The target is an HTH LytTR-type domain-containing protein from Sporanaerobium hydrogeniformans.

Target sequence: MTTKNKQLQVAVSRILYADYQDRCVCIHLKDCTVPVSGSFATLCGLLGPYPQFQPCFKGVLVNLKEVRELGGDSLVLKNGERLPVSRRLQRQVQQQRLSLAEGSLRGEWL

Starting antibody Fv, with heavy (H:) and light (L:) chains each numbered sequentially: VH: EVQLVESGGGLVQPGGSLRLSCAASGFTFRRYALNWVRQAPGKGLEWVGFIGTKLFNYTTEYSTSVKGRFTISRDNSKNTLYLQMNSLRAEDTAVYYCARAENGSQLTFWGQGTLVTVSS VL: DIQMTQSPSSLSASVGDRVTITCRASSSVYTFHWYQQKPGKAPKLLIYDADELYSGVPSRFSGSGSGTDYTLTISSLQPEDFATYYCQQYKDDLITFGQGTKLEIK

Here is the predicted structure of the unmutated complex.
Amino acid sequence: MTTKNKQLQVAVSRILYADYQDRCVCIHLKDCTVPVSGSFATLCGLLGPYPQFQPCFKGVLVNLKEVRELGGDSLVLKNGERLPVSRRLQRQVQQQRLSLAEGSLRGEWL
Amino acid sequence: EVQLVESGGGLVQPGGSLRLSCAASGFTFRRYALNWVRQAPGKGLEWVGFIGTKLFNYTTEYSTSVKGRFTISRDNSKNTLYLQMNSLRAEDTAVYYCARAENGSQLTFWGQGTLVTVSS
Amino acid sequence: DIQMTQSPSSLSASVGDRVTITCRASSSVYTFHWYQQKPGKAPKLLIYDADELYSGVPSRFSGSGSGTDYTLTISSLQPEDFATYYCQQYKDDLITFGQGTKLEIK
């Protein structure tokens, strides 16, 4: 798992979002989309240690470090792709994104 | 393996209509946005348009050169992408490719194309 | 619409040469990609997101740039690199290709 943990950290930095539709869970990477076995809840649990991952829509978990622009009912990723954002979750997404920016300023500069 | 195979090209008169198909296999079709790209003989690539996934209600966008004349659709139960071309013009003569878009709009897999010739 | 202008339109080079192809966007873009196309074949992705090497692409290919100015470099030209190269931008649900650069091997 130590070697897999290093590979997971590299894969995490390349994850744009994960979603669940039609009983299928997919991780969307910068270069491909990977179907995964298991539940969406299990995937969210595995990504739980990484604060950049935030629910933004039913069955959608976004990497906030990859967000270019957050709107009222959608967001735009740095790659230009749009994701829906539910009105119920919009405020949480905004607050978590701000929290990540504040944490970065208080932490080591890189 | 991922395959995309275009069909339905042929000779058509100006003002006519034609429907192209793109049969997909080797991947979960419904999970990907799909594009049409064309290339006139001896010329460069020209994007025609795309169709998205269910997450965005299968939204479509078109280049200005075809908007209003061309319609992109998909049938996820048949793993097939379509291009309905109406009011065809001589400048629509091209090889038409379908292509699978990745999460950054890069087009990773392409078909071999189908030729559409619009000639009076 | 964003216009994409490639330079040069064509060039000849020898095996082993370092080759540079540039692409300029009329305004800033969200993502930028490079493709290779050989005669009679569909295009192939080389570089995505300006500088990321696509799987299976030889390491002699590299990309750089940001904003409006982007560069594709072949560090040591090989005979199989004879092809036409296209840049692609994406912004606001629209894709635009450059006009192409034809690379001929001397």
């Amino acid at each position: 798992m130590t070697t897999k943990n290093k590979q997971l950290q590299v894969a995490v930095s390349r994850i744009l979002y994960a979603d669940y539709q039609d009983r299928c869970v997919c991780i969307h990477l910068k270069d491909c989309t990977v179907p995964v076995s298991g539940s969406f809840a299990t995937l969210c649990g595995l990504l739980g240690p990484y604060p950049q991952f935030q629910p933004c829509f039913k069955g959608v978990l976004v990497n906030l470090k990859e967000v270019r622009e957050l709107g009222g009912d959608s967001l735009v990723l740095k790659n230009g792709e749009r994701l829906p954002v539910s009105r119920r979750l919009q405020r949480q997404v905004q607050q978590q994104r701000l929290s990540l920016a504040e944490g970065s300023l208080r932490g080591e500069w890189l | 393996e991922v395959q995309l195979v275009e069909s339905g090209g042929g000779l058509v008169q100006p003002g006519g209509s034609l429907r192209l198909s793109c049969a997909a296999s080797g991947f979960t079709f419904r999970r990907y946005a799909l594009n049409w790209v064309r290339q006139a003989p001896g010329k460069g690539l020209e994007w025609v348009g795309f169709i998205g996934t269910k997450l965005f209600n299968y939204t479509t966008e078109y280049s200005t050169s075809v908007k209003g004349r061309f319609t992109i659709s998909r049938d996820n139960s048949k793993n097939t992408l379509y291009l309905q071309m109406n009011s065809l013009r001589a400048e629509d003569t091209a090889v038409y490719y379908c292509a699978r878009a990745e999460n950054g709009s890069q087009l990773t897999f392409w078909g071999q194309g189908t030729l559409v010739t619009v000639s009076s | 619409d964003i216009q994409m202008t490639q330079s040069p339109s064509s060039l000849s080079a020898s095996v082993g040469d370092r080759v540079t192809i540039t692409c300029r966007a009329s305004s800033s873009v969200y993502t930028f990609h490079w493709y290779q196309q050989k005669p009679g074949k569909a295009p192939k992705l080389l570089i995505y997101d300006a500088d990321e090497l696509y799987s299976g692409v030889p390491s002699r290919f590299s990309g750089s740039g940001s904003g409006t100015d982007y560069t594709l470099t072949i560090s040591s030209l090989q005979p199989e690199d004879f092809a036409t190269y296209y840049c692609q931008q994406y912004k606001d649900d629209l894709i635009t290709f450059g006009q192409g650069t034809k690379l001929e091997i001397k």

All structures and binding effects described here are computed, not measured.

What happens with tryptophan in place of L:Tyr30, a CDR-L1 residue that lies against the target's Arg68, Val76 and Gly80?

Predicted binding is essentially unchanged, and the starting design remains the incumbent, the best so far. Tryptophan covers the same residues and adds a backbone hydrogen bond to Arg68. Either aromatic ring seems to serve here.

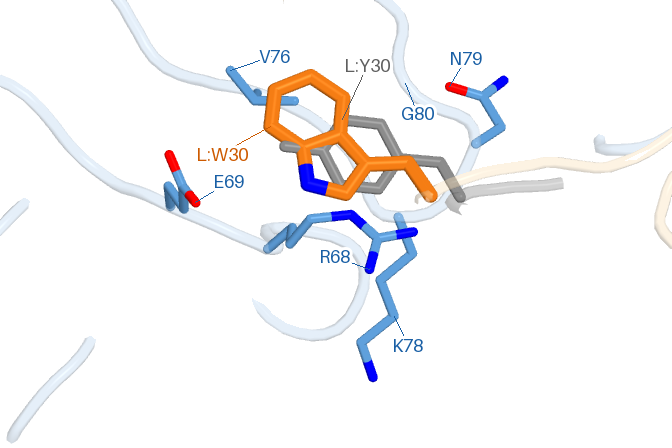
Tryptophan in place of L:Tyr30 near the target's Arg68, Val76 and Gly80, with the old side chain gray, the new one orange and the target blue. In every panel, a dashed line is a polar contact in that particular model; the text counts only contacts that most of the models share.

In CDR-H1, H:Arg31 forms a salt bridge with the target's Asp19, hydrogen-bonds to the Cys24 backbone and rests against Gln21 and Cys26. What does glutamate do in its place?

The modelled interaction gets much weaker, and the incumbent stays. The variant has no reliable docking arrangement, so its contacts cannot be read. Glutamate probably turns the attraction to Asp19 into repulsion.

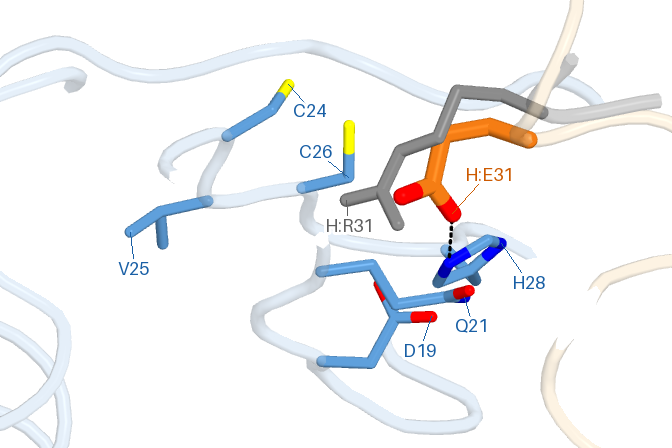
Glutamate in place of H:Arg31, with the target's Asp19, Gln21, Cys24 and Cys26.

How does serine fare in place of the same H:Arg31, the partner of Asp19?

It too is strongly disfavored by the calculation, again without a trustworthy pose, and is dropped. Serine is neutral, so repulsion cannot be the whole explanation. The site appears to need arginine's positive charge, its reach or both.

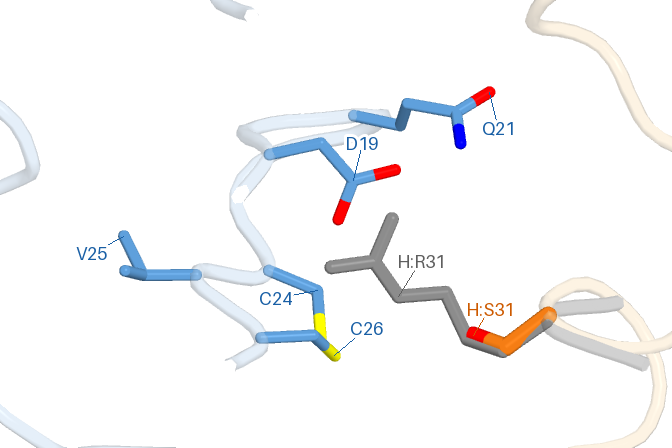
Serine in place of H:Arg31, with the target's Asp19, Gln21, Cys24 and Cys26.

In CDR-H3, H:Asn103 hydrogen-bonds to the target's His28 and Thr33, to the backbone of Leu29 and Cys32, and through its own backbone to Asn79. H:Gly104 only grazes Asn79. What follows from glycine in place of H:Asn103 together with valine in place of H:Gly104?

The pair is predicted to strengthen binding, and this variant becomes the incumbent. Glycine merely brushes Asn79 and Glu81, but valine settles against Gly80 and Glu81. Nearby, H:Glu102 now meets Asp31 and Cys32 and hydrogen-bonds to the Thr33 backbone. A reseated loop may more than repay the lost hydrogen bonds, though neither substitution can be credited alone.

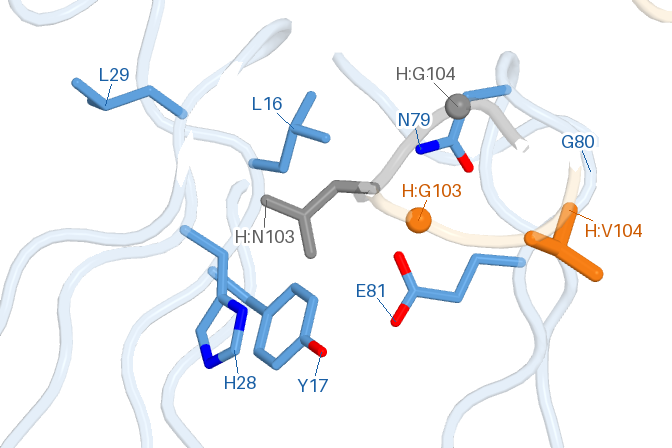
Glycine in place of H:Asn103 and valine in place of H:Gly104, with the target's His28, Asn79, Gly80 and Glu81.

L:Tyr30 now leans on the target's Arg68, makes a backbone hydrogen bond to it and also hydrogen-bonds to Glu69. What comes of aspartate in its place?

Predicted binding is greatly reduced, so tyrosine stays. The antibody docks differently, and the aspartate finds no lasting partner. Although it might have paired with Arg68, a short acid offers little of a ring's broad surface and may be repelled by Glu69.

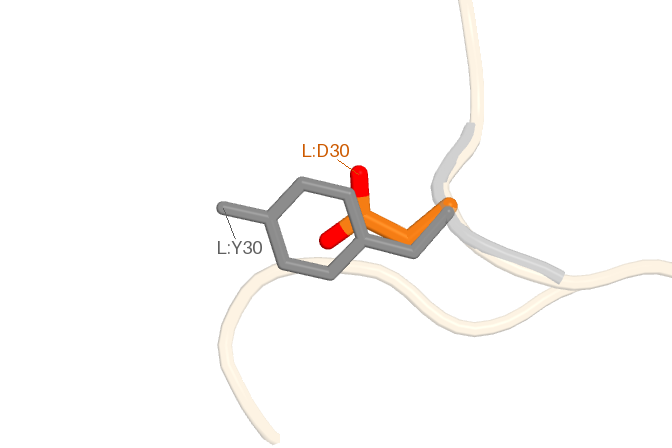
Aspartate in place of L:Tyr30, with the earlier binder laid onto the variant's pose and no target residue near enough to draw.

H:Ser105 in CDR-H3 lightly touches the target's Asn79, and L:Tyr90 in CDR-L3 lies against Gly80. What is the effect of phenylalanine in place of H:Ser105 plus aspartate in place of L:Tyr90?

By the model, this variant is far less likely to bind, and it is set aside. No dependable pose emerges. Crowding by phenylalanine or a poorly accommodated charge near Gly80 could be responsible, but the two cannot be separated.

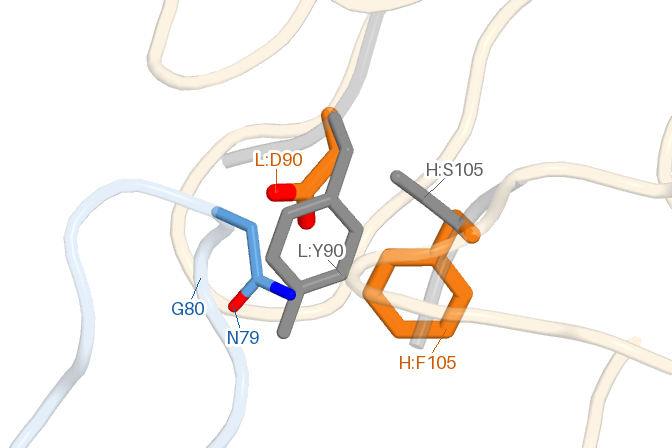
Phenylalanine in place of H:Ser105 and aspartate in place of L:Tyr90, laid onto the earlier design's pose beside the target's Asn79 and Gly80.

What about serine in place of H:Val104, which sits against the target's Gly80 and Glu81?

The modelled interaction gets weaker, and valine is kept. Serine only skims Gly80, Glu81 and Arg82, and new contacts of H:Leu55 with Phe57 and L:Tyr30 with Val76 do not compensate. Valine's branched, nonpolar side chain probably fills the space or shapes the loop better.

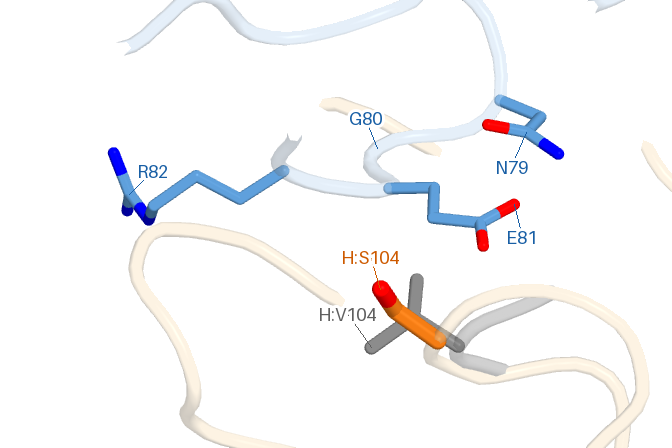
Serine in place of H:Val104, with the target's Gly80, Glu81 and Arg82.

H:Glu102 in CDR-H3 lies along the target's Asp31 and Cys32 and hydrogen-bonds to Thr33 and its backbone. How does glutamine perform in its place?

The calculation favors it, making this variant the incumbent. Glutamine keeps the same neighbors and a hydrogen bond to Thr33, while the backbone bond moves to Cys32. The amide likely helps by removing a negative charge beside Asp31 and by offering a hydrogen-bond donor.

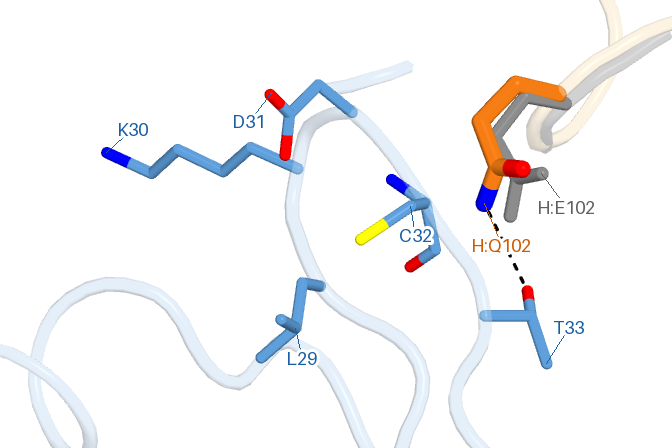
Glutamine in place of H:Glu102, with the target's Asp31, Cys32 and Thr33.

H:Arg31 still engages the target's Asp19, Cys24 and Cys26, while H:Gln106 in CDR-H3 hydrogen-bonds to the Lys30 backbone. What results from aspartate in place of H:Arg31 with tyrosine in place of H:Gln106?

These substitutions are predicted to weaken binding sharply, and neither is retained. Tyrosine preserves the bond to Lys30, but aspartate makes no stable contact, and the framework residue L:Tyr48 loses its hydrogen bonds to Arg14 and Asp31. Given the earlier variants at H:31, losing arginine is the likelier cause.

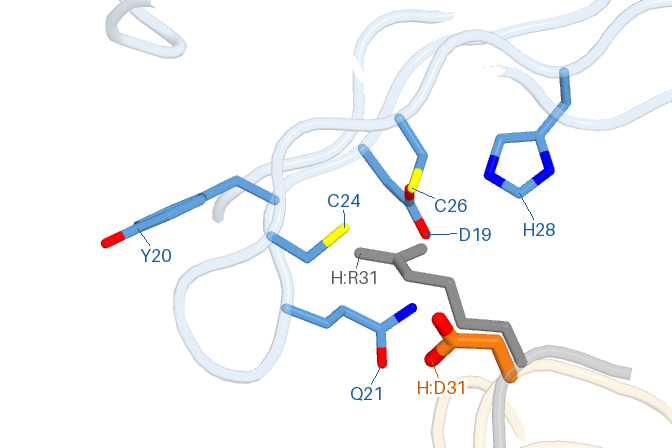
Aspartate in place of H:Arg31, with the target's Asp19, Cys24 and Cys26.

H:Gly52 in CDR-H2 has no persistent contact with the target. What does arginine do in its place?

Predicted binding is improved, and the variant takes over as incumbent. The new arginine lies near the target's Arg82, a like charge, so its own contacts do not explain the gain. Elsewhere, H:Arg31 meets Gln21, H:Tyr32 meets Thr33 and H:Leu55 meets Tyr17, while H:Val104 leaves Gly80 and Glu81. The benefit may come indirectly, from a shift in how the loops sit.

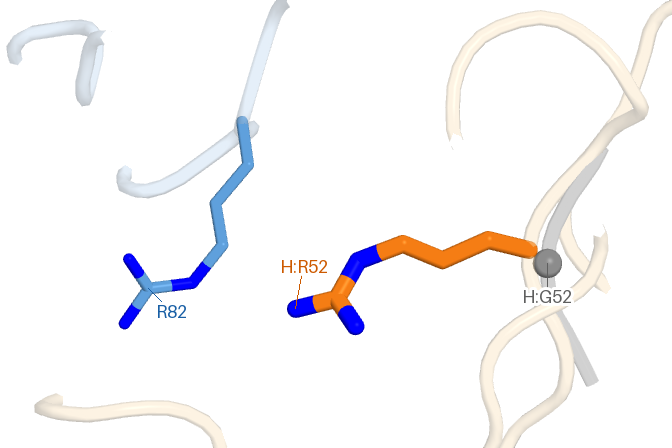
Arginine in place of H:Gly52, with the target's Arg82.

L:Tyr30 rests on the target's Arg68, and L:Glu52 in CDR-L2 forms a salt bridge with Arg14. What happens with glycine in place of L:Tyr30 and leucine in place of L:Glu52?

The modelled interaction becomes far weaker, leaving the incumbent in place. Glycine makes only a backbone hydrogen bond to Arg68, and leucine has no steady partner. H:Leu55 trades Tyr17 for Val60, H:Phe56 loses Ser74, and L:Tyr48 loses its bond to Arg14. The missing ring, the missing salt bridge or both could account for the decline.

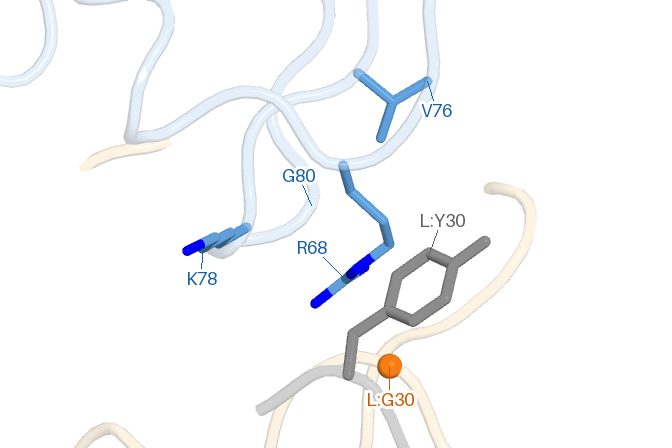
Glycine in place of L:Tyr30, with the target's Arg68, Val76 and Gly80.

H:Arg30 in CDR-H1 forms a salt bridge with the target's Asp22, and L:Tyr90 lies against Gly80 and hydrogen-bonds to its backbone. How does a variant fare with histidine in place of H:Arg30 and glutamine in place of L:Tyr90?

Predicted binding stays about level, and the incumbent holds. Histidine just brushes Asp22, glutamine just brushes Asn79 and Gly80, and L:Tyr48 loses its hydrogen bond to Asp31. Unless the substitutions offset each other, this salt bridge seems to matter much less than the one to Asp19.

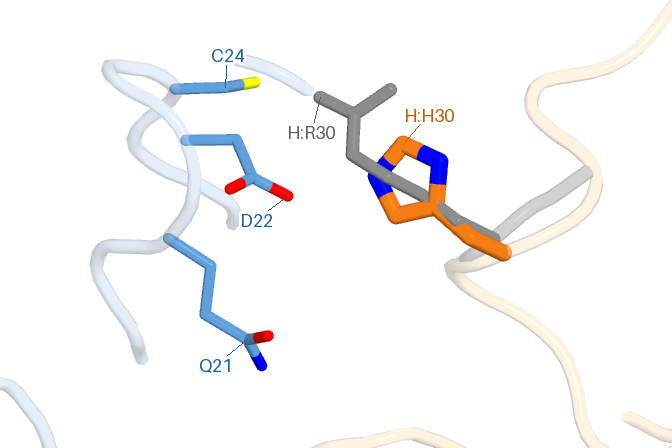
Histidine in place of H:Arg30, with the target's Gln21, Asp22 and Cys24.

What does histidine alone do in place of L:Tyr90, the hydrogen-bond partner of the target's Gly80?

It makes no clear difference to predicted binding and is not adopted. The smaller ring still lies against Gly80 but lacks the hydrogen bond, and H:Arg31 loses touch with Gln21. Tyrosine's bond therefore looks dispensable.

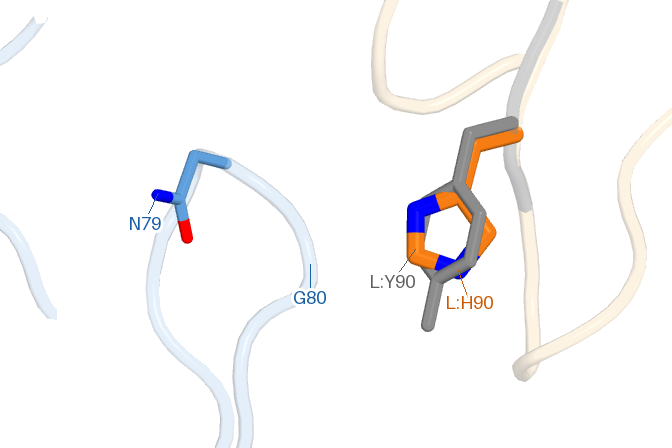
Histidine in place of L:Tyr90, with the target's Asn79 and Gly80.

What is the effect of proline in place of H:Arg52, which sits near the target's Arg82?

The calculation strongly disfavors it, so arginine remains. Proline makes no sustained contact. H:Tyr32 loses Thr33, H:Leu55 loses Tyr17 and L:Tyr90 loses its bond to Gly80, although H:Val104 regains Glu81 and L:Tyr30 regains Val76 and Gly80. Relieving the like-charge pairing is evidently not enough: arginine may support the loop arrangement, and proline's rigid backbone may distort it.

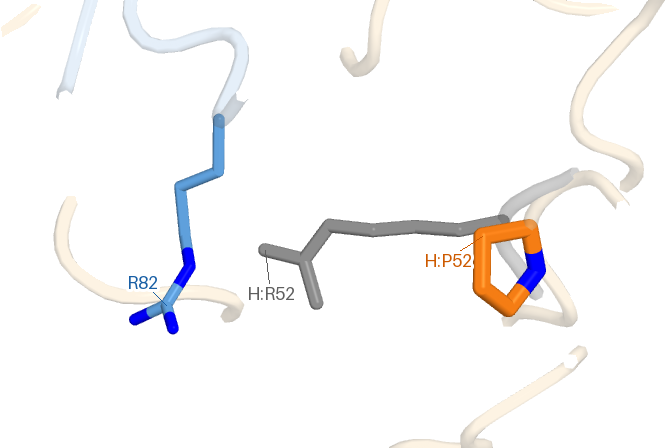
Proline in place of H:Arg52, with the target's Arg82.

H:Tyr32 in CDR-H1 rests against the target's Thr33, and H:Arg52 neighbors Arg82. What follows from lysine in place of H:Tyr32 together with serine in place of H:Arg52?

The variant is much less likely to bind, by the model, and the incumbent stands. There is no credible pose to inspect. Losing the ring at Thr33, arginine's apparent indirect support or both may be the reason.

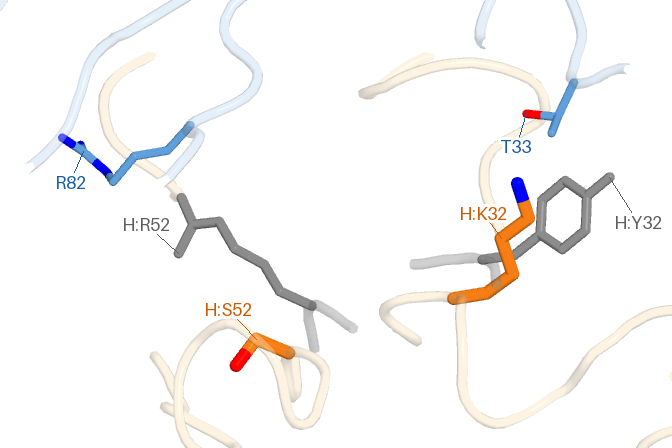
Lysine in place of H:Tyr32 and serine in place of H:Arg52, with the target's Thr33 and Arg82.

The best design overall carries H:Arg52, H:Gln102, H:Gly103 and H:Val104, with the light chain unaltered. Its modelled interface is confident, and its predicted binding is much stronger than that of the starting design.

Final sequence: VH: EVQLVESGGGLVQPGGSLRLSCAASGFTFRRYALNWVRQAPGKGLEWVGFIRTKLFNYTTEYSTSVKGRFTISRDNSKNTLYLQMNSLRAEDTAVYYCARAQGVSQLTFWGQGTLVTVSS VL: DIQMTQSPSSLSASVGDRVTITCRASSSVYTFHWYQQKPGKAPKLLIYDADELYSGVPSRFSGSGSGTDYTLTISSLQPEDFATYYCQQYKDDLITFGQGTKLEIK

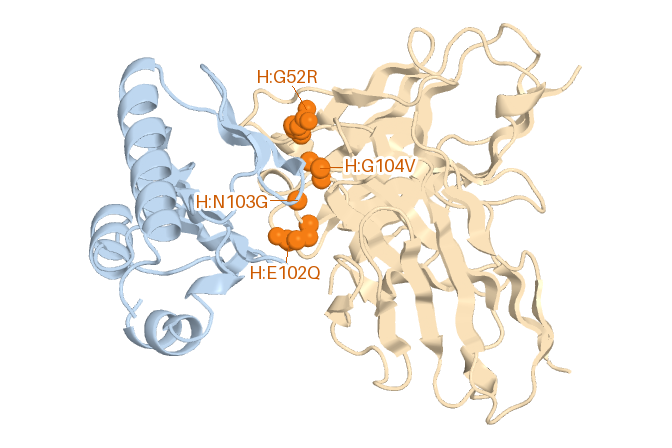
The final complex, with the target pale blue, the binder pale orange and the side chains that differ from the start as orange spheres.

What, then, does this target want from a binder? The predictions most clearly favor a long, positive side chain at H:31, arginine, reaching the target's Asp19. They also favor an aromatic ring at L:30 against Arg68, a neutral amide at H:102 beside Asp31 and Thr33, and glycine at H:103 paired with valine at H:104. Arginine is preferred at H:52, for reasons its direct contacts leave unclear. H:Arg30 and L:Tyr90 appear more tolerant of change.

The modelled interface also uses H:Leu55 and H:Phe56 around Pro84, H:Tyr32 at Thr33, H:Gln106 at Lys30, L:Tyr48 at Arg14 and Asp31, and salt bridges from L:Glu52 to Arg14 and L:Asp93 to Arg82, though none was tested alone. The calculations argue against acids or serine at H:31, aspartate at L:30, a negative charge at H:102, serine at H:104 and proline at H:52.